Design review of a minibinder against RNA polymerase sigma factor SigS

The starting design was a 65-residue minibinder, two helices joined by a short loop, modelled against the C-terminal helices of RNA polymerase sigma factor SigS from Bacteroidota. All structures and binding effects described here were inferred by computation, and none was measured.

Target sequence: MHIMESEILLKLSKGDKIAFKLIFDTYYKSLSLFIQKFILNAEQSEDIAQEVFIKIWEKRILFANSCALKAYLYQAAKNRALNVIEHEAVKKRYQDRILHVEKTEDFFYQHFIEQETNRLILQTVDKLPPRAKEVLYLNLEGHKNQEIADQLQISINTVKTHKASAYKFLKENLKDISLLIIAFFIHFNN

Starting binder sequence: STEEMLKLSQDALALLEETLEEEIESEDPNPEYIELLREWIESAKKLVEKYKRKLAEEEAERRRQ

In silico complex, binder last:
């Protein structure tokens, strides 16, 4: 834990604009990319990320360390993303019925996979052990195994072990279609 | 539809098998991860067989109608 981090987090809680800008510049892009993996709309994902930072600013939240700040950011973003996915799934079902001029099977297949993957991951990740959750979140931010290992100060094999633990937990809590969707996630995040 | 679920199951199986091959051929293969991938592959194989059977049943019913 760096003294500089603690000082910045304290200033953030006191409404310091420079501290807020530093935190924003540090996490905004990563948070937006995390949300975009689920929402698949860059502008909407950026809006969600901005709302999370606005909430931190308005509430003057004091974070004990950067881990607590990061956990808050991703939990808040995940909750907002789940809300959006739920509304989009409902809207898409109505649009599919109204727009009976059919899209190709490939378009419908891709859209289904993307939506269900986003929903399942966001709904289940909270129940993972803390280290497994941390590894999965970094992977969703676009970090490869080596980058995750470097950031967490662990070996690549330890990263793979945590991934295995996360995927085993997901397998035990998912059925049929959910298993297939996570199988795609496993491949694309390998 | 059943056709879509079969295609999804087959695609997932192929991708899982590719991921397993990549891990086995990596510089430092992780036995726990390999075992996990094999377990997911077995689950995907079961779903492929389930939807193949369901599709065959649906085709047989259509021919009777």

The binder's first helix lay along a largely hydrophobic stretch of the target, with Leu8, Ala12 and Leu15 gathered around target Phe184 and Leu16 against target Ala183. In the loop, Asn30 hydrogen-bonded to target Asn157 and Thr161. The second helix set Trp40 among target Tyr167, Lys171, Leu179, Ile182 and Ile186, and Leu47 against target Asp176 and Leu180. Salt bridges joined binder Glu23, Glu39 and Lys50 to target Lys160, Lys168 and Asp176, respectively. Each mutant was made from, and compared with, the best design so far, called the reference.

1. L16F, in the first helix, was predicted to be harmful. Leu16 had rested against target Ala183, and with phenylalanine in its place the binder could not be positioned with confidence. A rigid aromatic ring may have been too bulky for a spot so close to the target helix, although there was no reliable structure to confirm this. The starting design remained the reference.

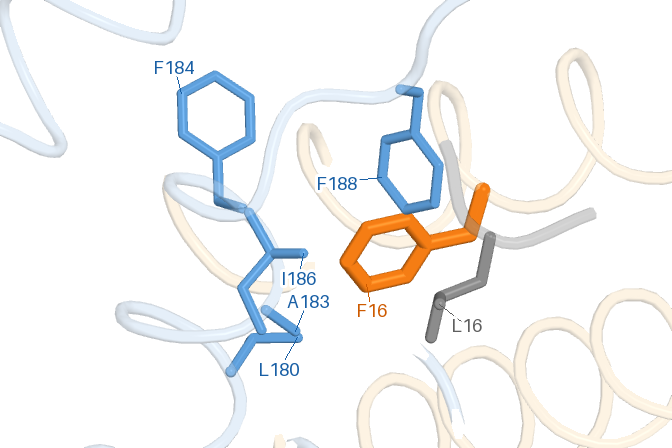
The L16F site, with the old side chain in gray, the new one in orange, and target Leu180, Ala183, Phe184, Ile186 and Phe188 in blue. These views use one predicted model apiece and draw its polar contacts as dashes; a bond that most other predictions lack is treated as absent in the text.

2. A44V, in the second helix, was predicted to be very helpful. Ala44 had made no lasting contact with the target, whereas valine reached target Leu180. Binder Trp40 also gained a hydrogen bond to the backbone of target Leu179, and binder Tyr51 settled against target Asp176, although binder Tyr33 drew away from target Ala164 and Tyr167. The added methyl groups probably filled a gap beside a hydrophobic part of the target. This mutant became the reference, and Val44 was carried forward.

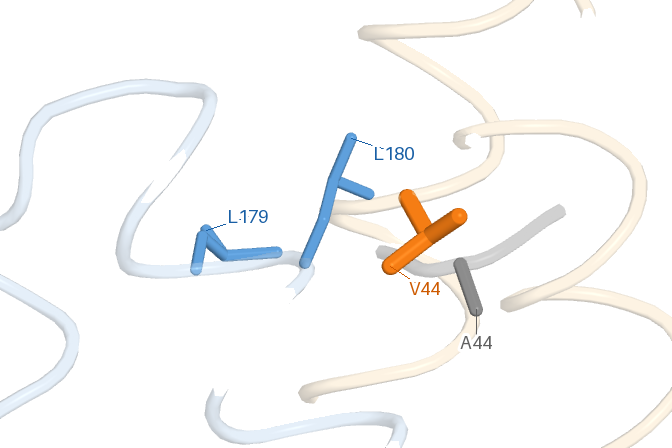
The A44V mutation beside target Leu179 and Leu180.

3. Combining L16F and E22D, both in the first helix, was predicted to be very harmful. In the reference, Leu16 lay against target Ala183 and Ile186, while Glu22 only grazed target Asn190. The mutant had no dependable binding arrangement. Phenylalanine at position 16 had already been unfavorable alone, which made it a likely contributor. The larger loss could not be assigned to the shorter acid at position 22, because the reference had also changed. Neither mutation was kept.

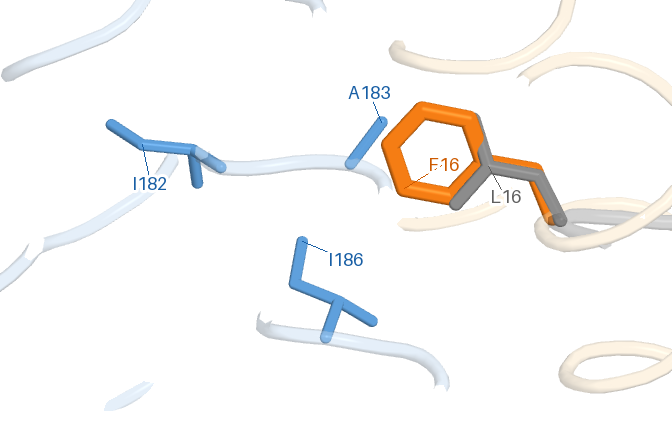
L16F near target Ile182, Ala183 and Ile186, with the mutant laid onto the earlier design's pose.

4. A12S in the first helix and N30D in the loop were together predicted to be harmful. Ala12 had touched target Phe184, but serine met target Leu180 instead, and binder Leu8 and Asp11 also lost contact with Phe184. Asn30 had hydrogen-bonded to target Thr161 and the backbone of target Asn157, while aspartate merely brushed target Lys160. Aspartate lacks the amide group's hydrogen-bond donor, and serine brings a hydroxyl to a nonpolar surface, so either could have been responsible. Both were dropped.

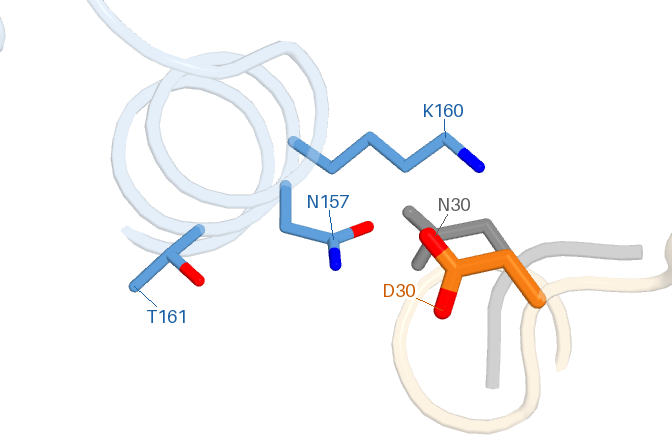
The N30D mutation with target Asn157, Lys160 and Thr161.

5. For A12L alone, the predicted effect was very harmful. The alanine methyl group had sat against target Phe184, and with leucine there no trustworthy complex emerged. The helices probably approached too closely at this point to admit a larger side chain, even a hydrophobic one. Ala12 stayed.

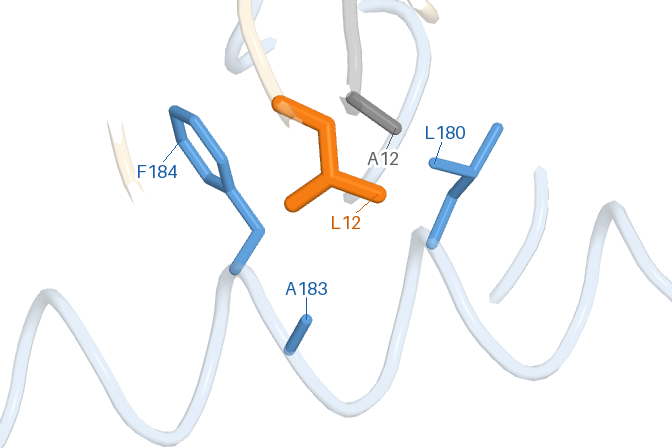
A12L shown against target Leu180, Ala183 and Phe184.

6. The second-helix mutation S43W was predicted to be harmful. Ser43 had hydrogen-bonded to target Lys171 and touched target Leu179. Tryptophan spread across target Lys171, Asp176, Leu179 and Leu180 but gave up that hydrogen bond. Nearby, binder Trp40 lost both its contact with target Leu174 and its bond to the backbone of target Leu179. The new ring seemed to cover more surface at the cost of disturbing a well-seated neighbor, and serine was retained.

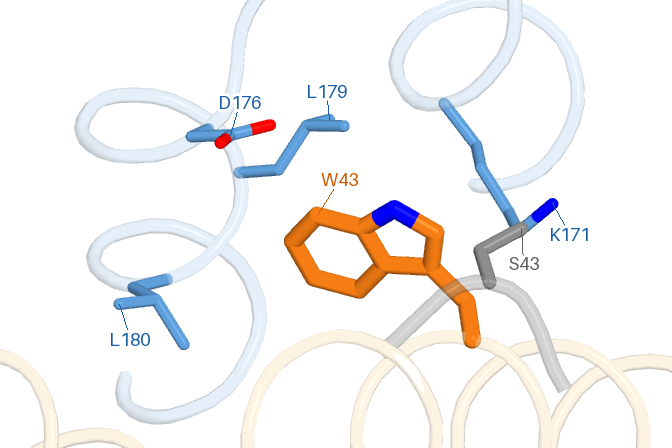
The S43W site with target Lys171, Asp176, Leu179 and Leu180.

7. A mutant carrying E23R in the first helix and W40F in the second was predicted to be very harmful to binding. Glu23 had made only glancing contact with target Lys160. Trp40, by contrast, had nestled among target Tyr167, Lys171, Leu174, Leu179, Ile182 and Ala183 and bonded to the Leu179 backbone. The mutant could not be placed reliably. Phenylalanine is smaller and lacks the indole NH, which made it the likelier cause, but arginine near a target lysine could also have been repelled. The reference was unchanged.

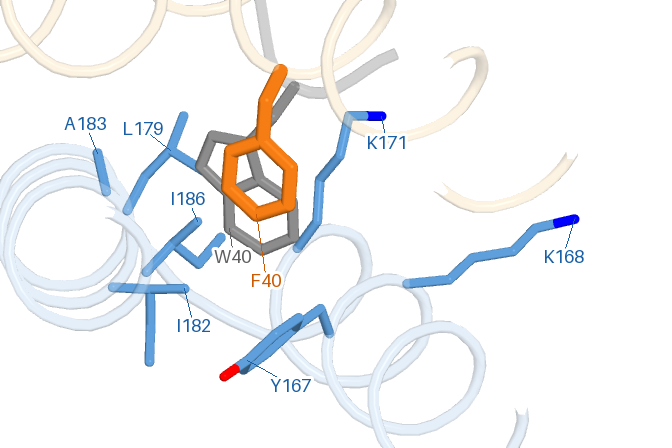
W40F among target Tyr167, Lys168, Lys171, Leu179, Ile182, Ala183 and Ile186.

8. L36F, in the second helix, was predicted to be harmless, leaving the design about level with the reference. Phenylalanine kept the leucine's contacts with target Ala164, Tyr167 and Lys168 and also reached target Ile186. Binder Glu39 gained a backbone hydrogen bond with target Lys171. The site apparently had room for a ring, but the added contacts brought no clear advantage, and the mutation was not carried forward.

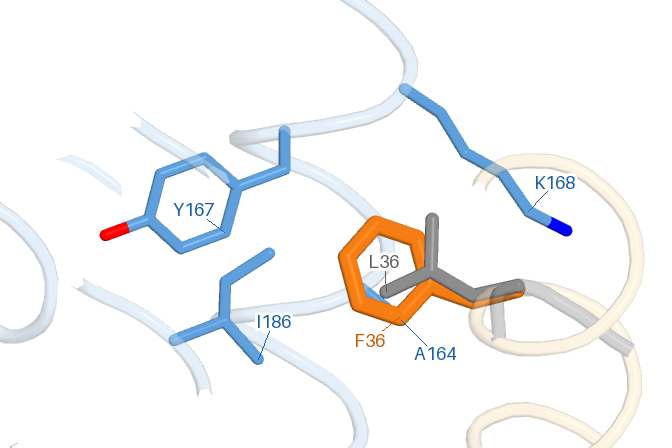
L36F beside target Ala164, Tyr167, Lys168 and Ile186, with the old binder laid onto the new pose.

9. Together, the second-helix mutations E32F and W40I were predicted to be very harmful. Glu32 had only skimmed target Thr161 and Ala164, while Trp40 had occupied the broad site between target Tyr167 and Leu179. No convincing bound structure was obtained. Isoleucine can supply neither the flat surface nor the hydrogen bond of an indole, so the result again suggested a need for tryptophan. However, neither this replacement of Trp40 nor the earlier one was made alone. Both mutations were discarded.

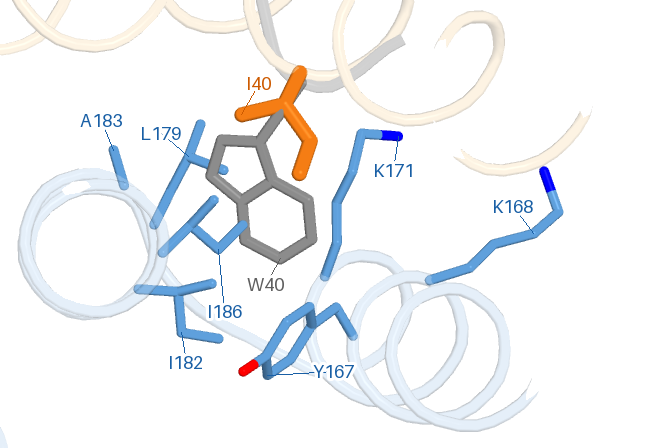
W40I among target Tyr167, Lys168, Lys171, Leu179, Ile182, Ala183 and Ile186.

10. In the loop, N30S was predicted to be harmful. Serine stayed against target Lys160 but lost the asparagine's hydrogen bonds to target Thr161 and the backbone of target Asn157. A new backbone hydrogen bond between binder Asp28 and target Lys160 evidently did not make up the difference. Although polar, serine was probably too short to bridge the same partners, and Asn30 was kept.

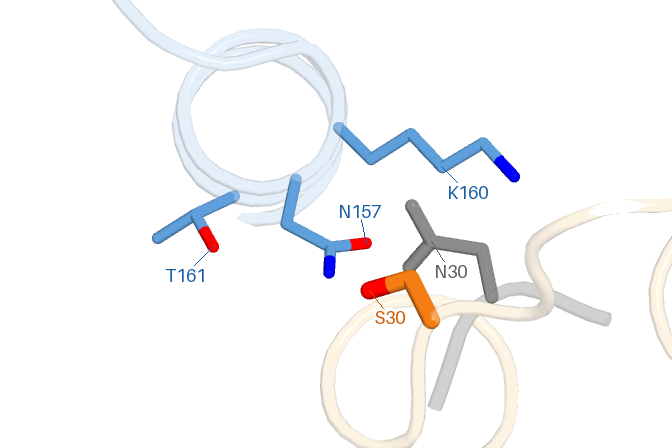
The N30S mutation next to target Asn157, Lys160 and Thr161.

11. Shortening a first-helix side chain with L8A was predicted to be harmful. Leu8 had leaned on target Phe184, whereas alanine contacted target Phe107 instead. Binder Tyr51 also lost its contact with target Asp176. The likely cost was reduced hydrophobic cover over Phe184, which a lone methyl group did not reach from this position. Leucine remained in the reference.

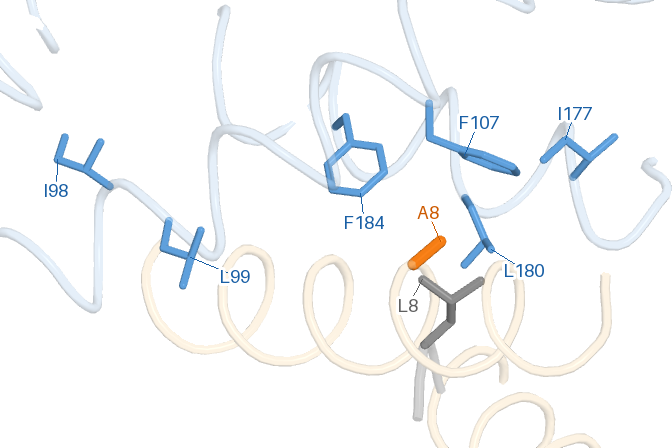
L8A with target Ile98, Leu99, Phe107, Ile177, Leu180 and Phe184.

12. The loop mutation N30Y was predicted to be very harmful. Asparagine had fitted against target Asn157, Lys160 and Thr161, but the tyrosine mutant had no well-defined position on the target. Its ring was probably too large for the site and unable to reproduce the amide's hydrogen bonds. Taken with the serine and aspartate mutants, this suggested that both size and bonding pattern mattered here. Asn30 again stayed.

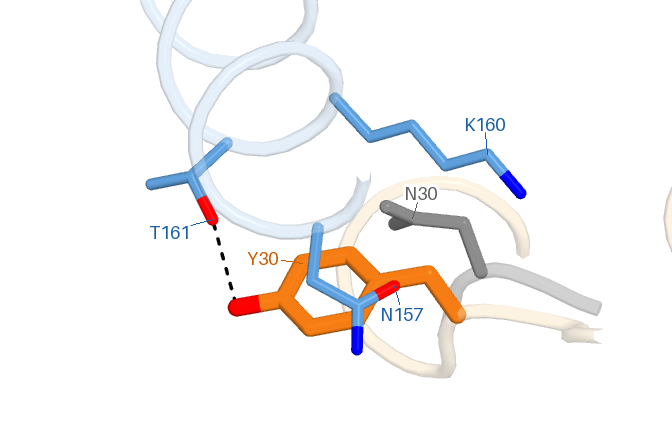
The N30Y site with target Asn157, Lys160 and Thr161.

13. K7F, in the first helix, was predicted to be helpful. Lys7 had no persistent target contact, and phenylalanine made only light contact with target Thr26 and Ser30. The ring may have covered a little surface at the edge of the interface, or removing the charge may have mattered, but such faint contacts did not really explain the gain. The mutant became the reference, now carrying Phe7 and Val44.

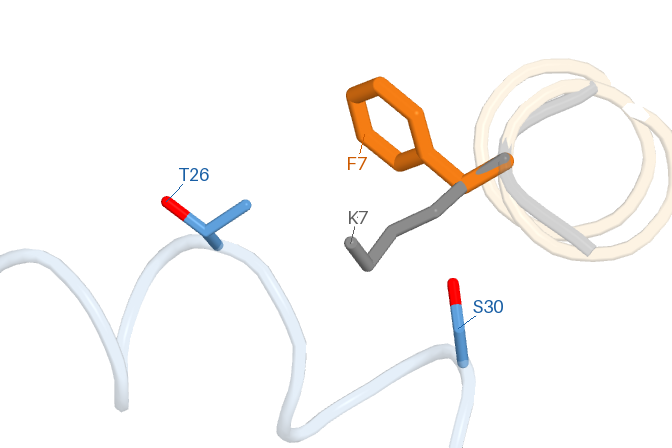
K7F near target Thr26 and Ser30, with the old binder laid onto the new pose.

14. A very harmful effect was predicted for L47N, in the second helix. Leu47 had lain against target Asp176 and Leu180, while asparagine scarcely reached target Leu179 and Leu180. Target Asp176 also lost its contact with binder Met5 and its hydrogen bond with binder Tyr51, and binder Trp40 parted from target Leu174. Since the two side chains are broadly similar in size, the loss of nonpolar surface probably loosened this end of the interface. The mutation was not kept.

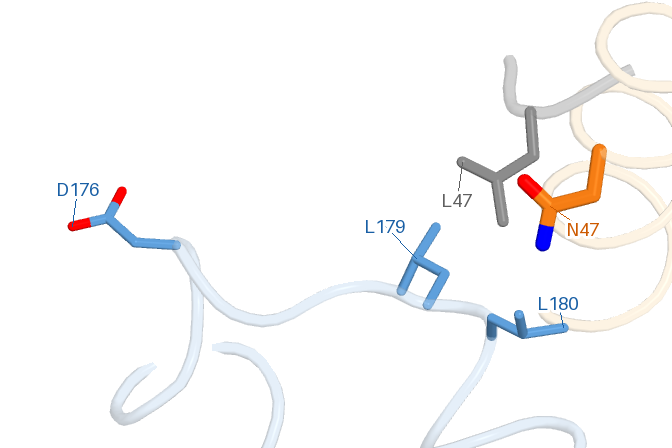
L47N beside target Asp176, Leu179 and Leu180.

15. L15M, in the first helix, was predicted to be harmful. Methionine preserved the contacts with target Phe184 and His187, including the backbone hydrogen bond with His187, but exchanged target Ala71 for Phe188. Branched leucine may have fitted better between Ala71 and the target's C-terminal helix than the more flexible methionine, though this small change in contacts was only a partial explanation. Leu15 was retained.

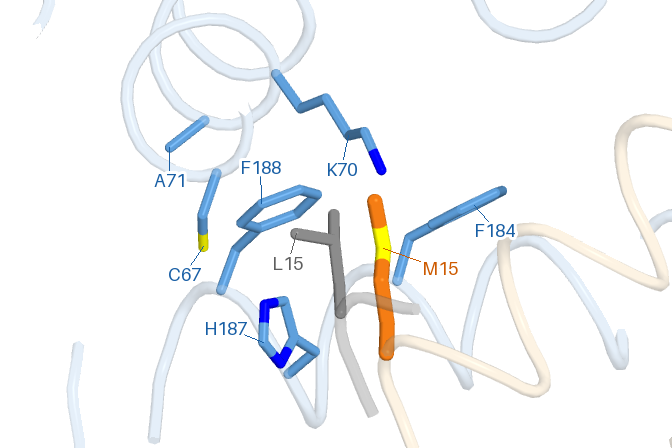
L15M with target Cys67, Lys70, Ala71, Phe184, His187 and Phe188.

16. S9A in the first helix and L36M in the second were jointly predicted to be helpful. Both positions kept their partners, with Ala9 against target Leu180 and Met36 against target Ala164, Tyr167 and Lys168. Elsewhere, binder Leu8 reached target Leu180, binder Leu15 reached target Lys70, and binder Tyr33 hydrogen-bonded to target Lys163. Binder Asn30 lost its packing against target Asn157, and binder Trp40 lost its bond to the backbone of target Leu179, so that particular bond appeared dispensable. Alanine may have suited the nonpolar Leu180 and stabilized the binder's helix, and methionine may have adapted better to its site, but their contributions were not separated. Both were carried forward.

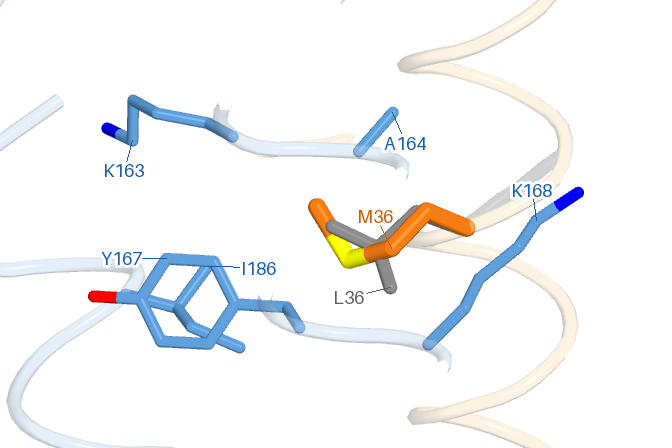
L36M beside target Lys163, Ala164, Tyr167, Lys168 and Ile186.

The best design overall was this last mutant, which differed from the start by K7F, S9A, L36M and A44V. It was predicted to be a far better binder than the starting design, and its interface was modelled with confidence.

Final binder sequence: STEEMLFLAQDALALLEETLEEEIESEDPNPEYIEMLREWIESVKKLVEKYKRKLAEEEAERRRQ

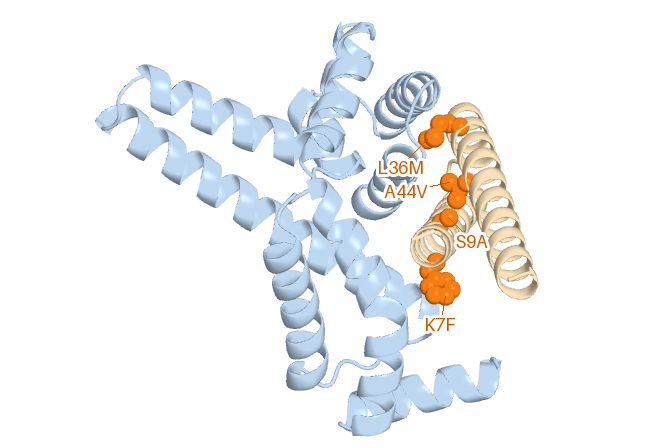
The whole final complex, with the target in pale blue, the binder in pale orange, and the side chains that differ from the start as orange spheres.

The predictions favored a binder that covered the target's hydrophobic stretch from Leu179 to Ile186 with nonpolar side chains of closely matched size. On the first helix, that meant leucines at positions 8 and 15 and a small alanine at 12 around target Phe184, with leucine at 16 against target Ala183 and Ile186. On the second, it meant valine at 44 and leucine at 47 over target Leu180. Binder Trp40 appeared to be the central anchor, and in the final model it hydrogen-bonded to the backbone of target Tyr167, although it was only ever replaced in double mutants.

Around this core, the predictions favored asparagine at binder position 30 for its hydrogen bonds to target Asn157 and Thr161, and the final model retained the salt bridges to target Lys160, Lys168 and Asp176. Binder position 36 accepted leucine, phenylalanine or methionine, the last favored in combination with Ala9. Phenylalanine was preferred to lysine at position 7, despite having no firm contact in the final model. The changes to avoid were bulky replacements at binder positions 12, 16, 30 and 43, shorter side chains at 8 and 30, methionine at 15, a polar residue at 47 and, probably, anything smaller than tryptophan at 40.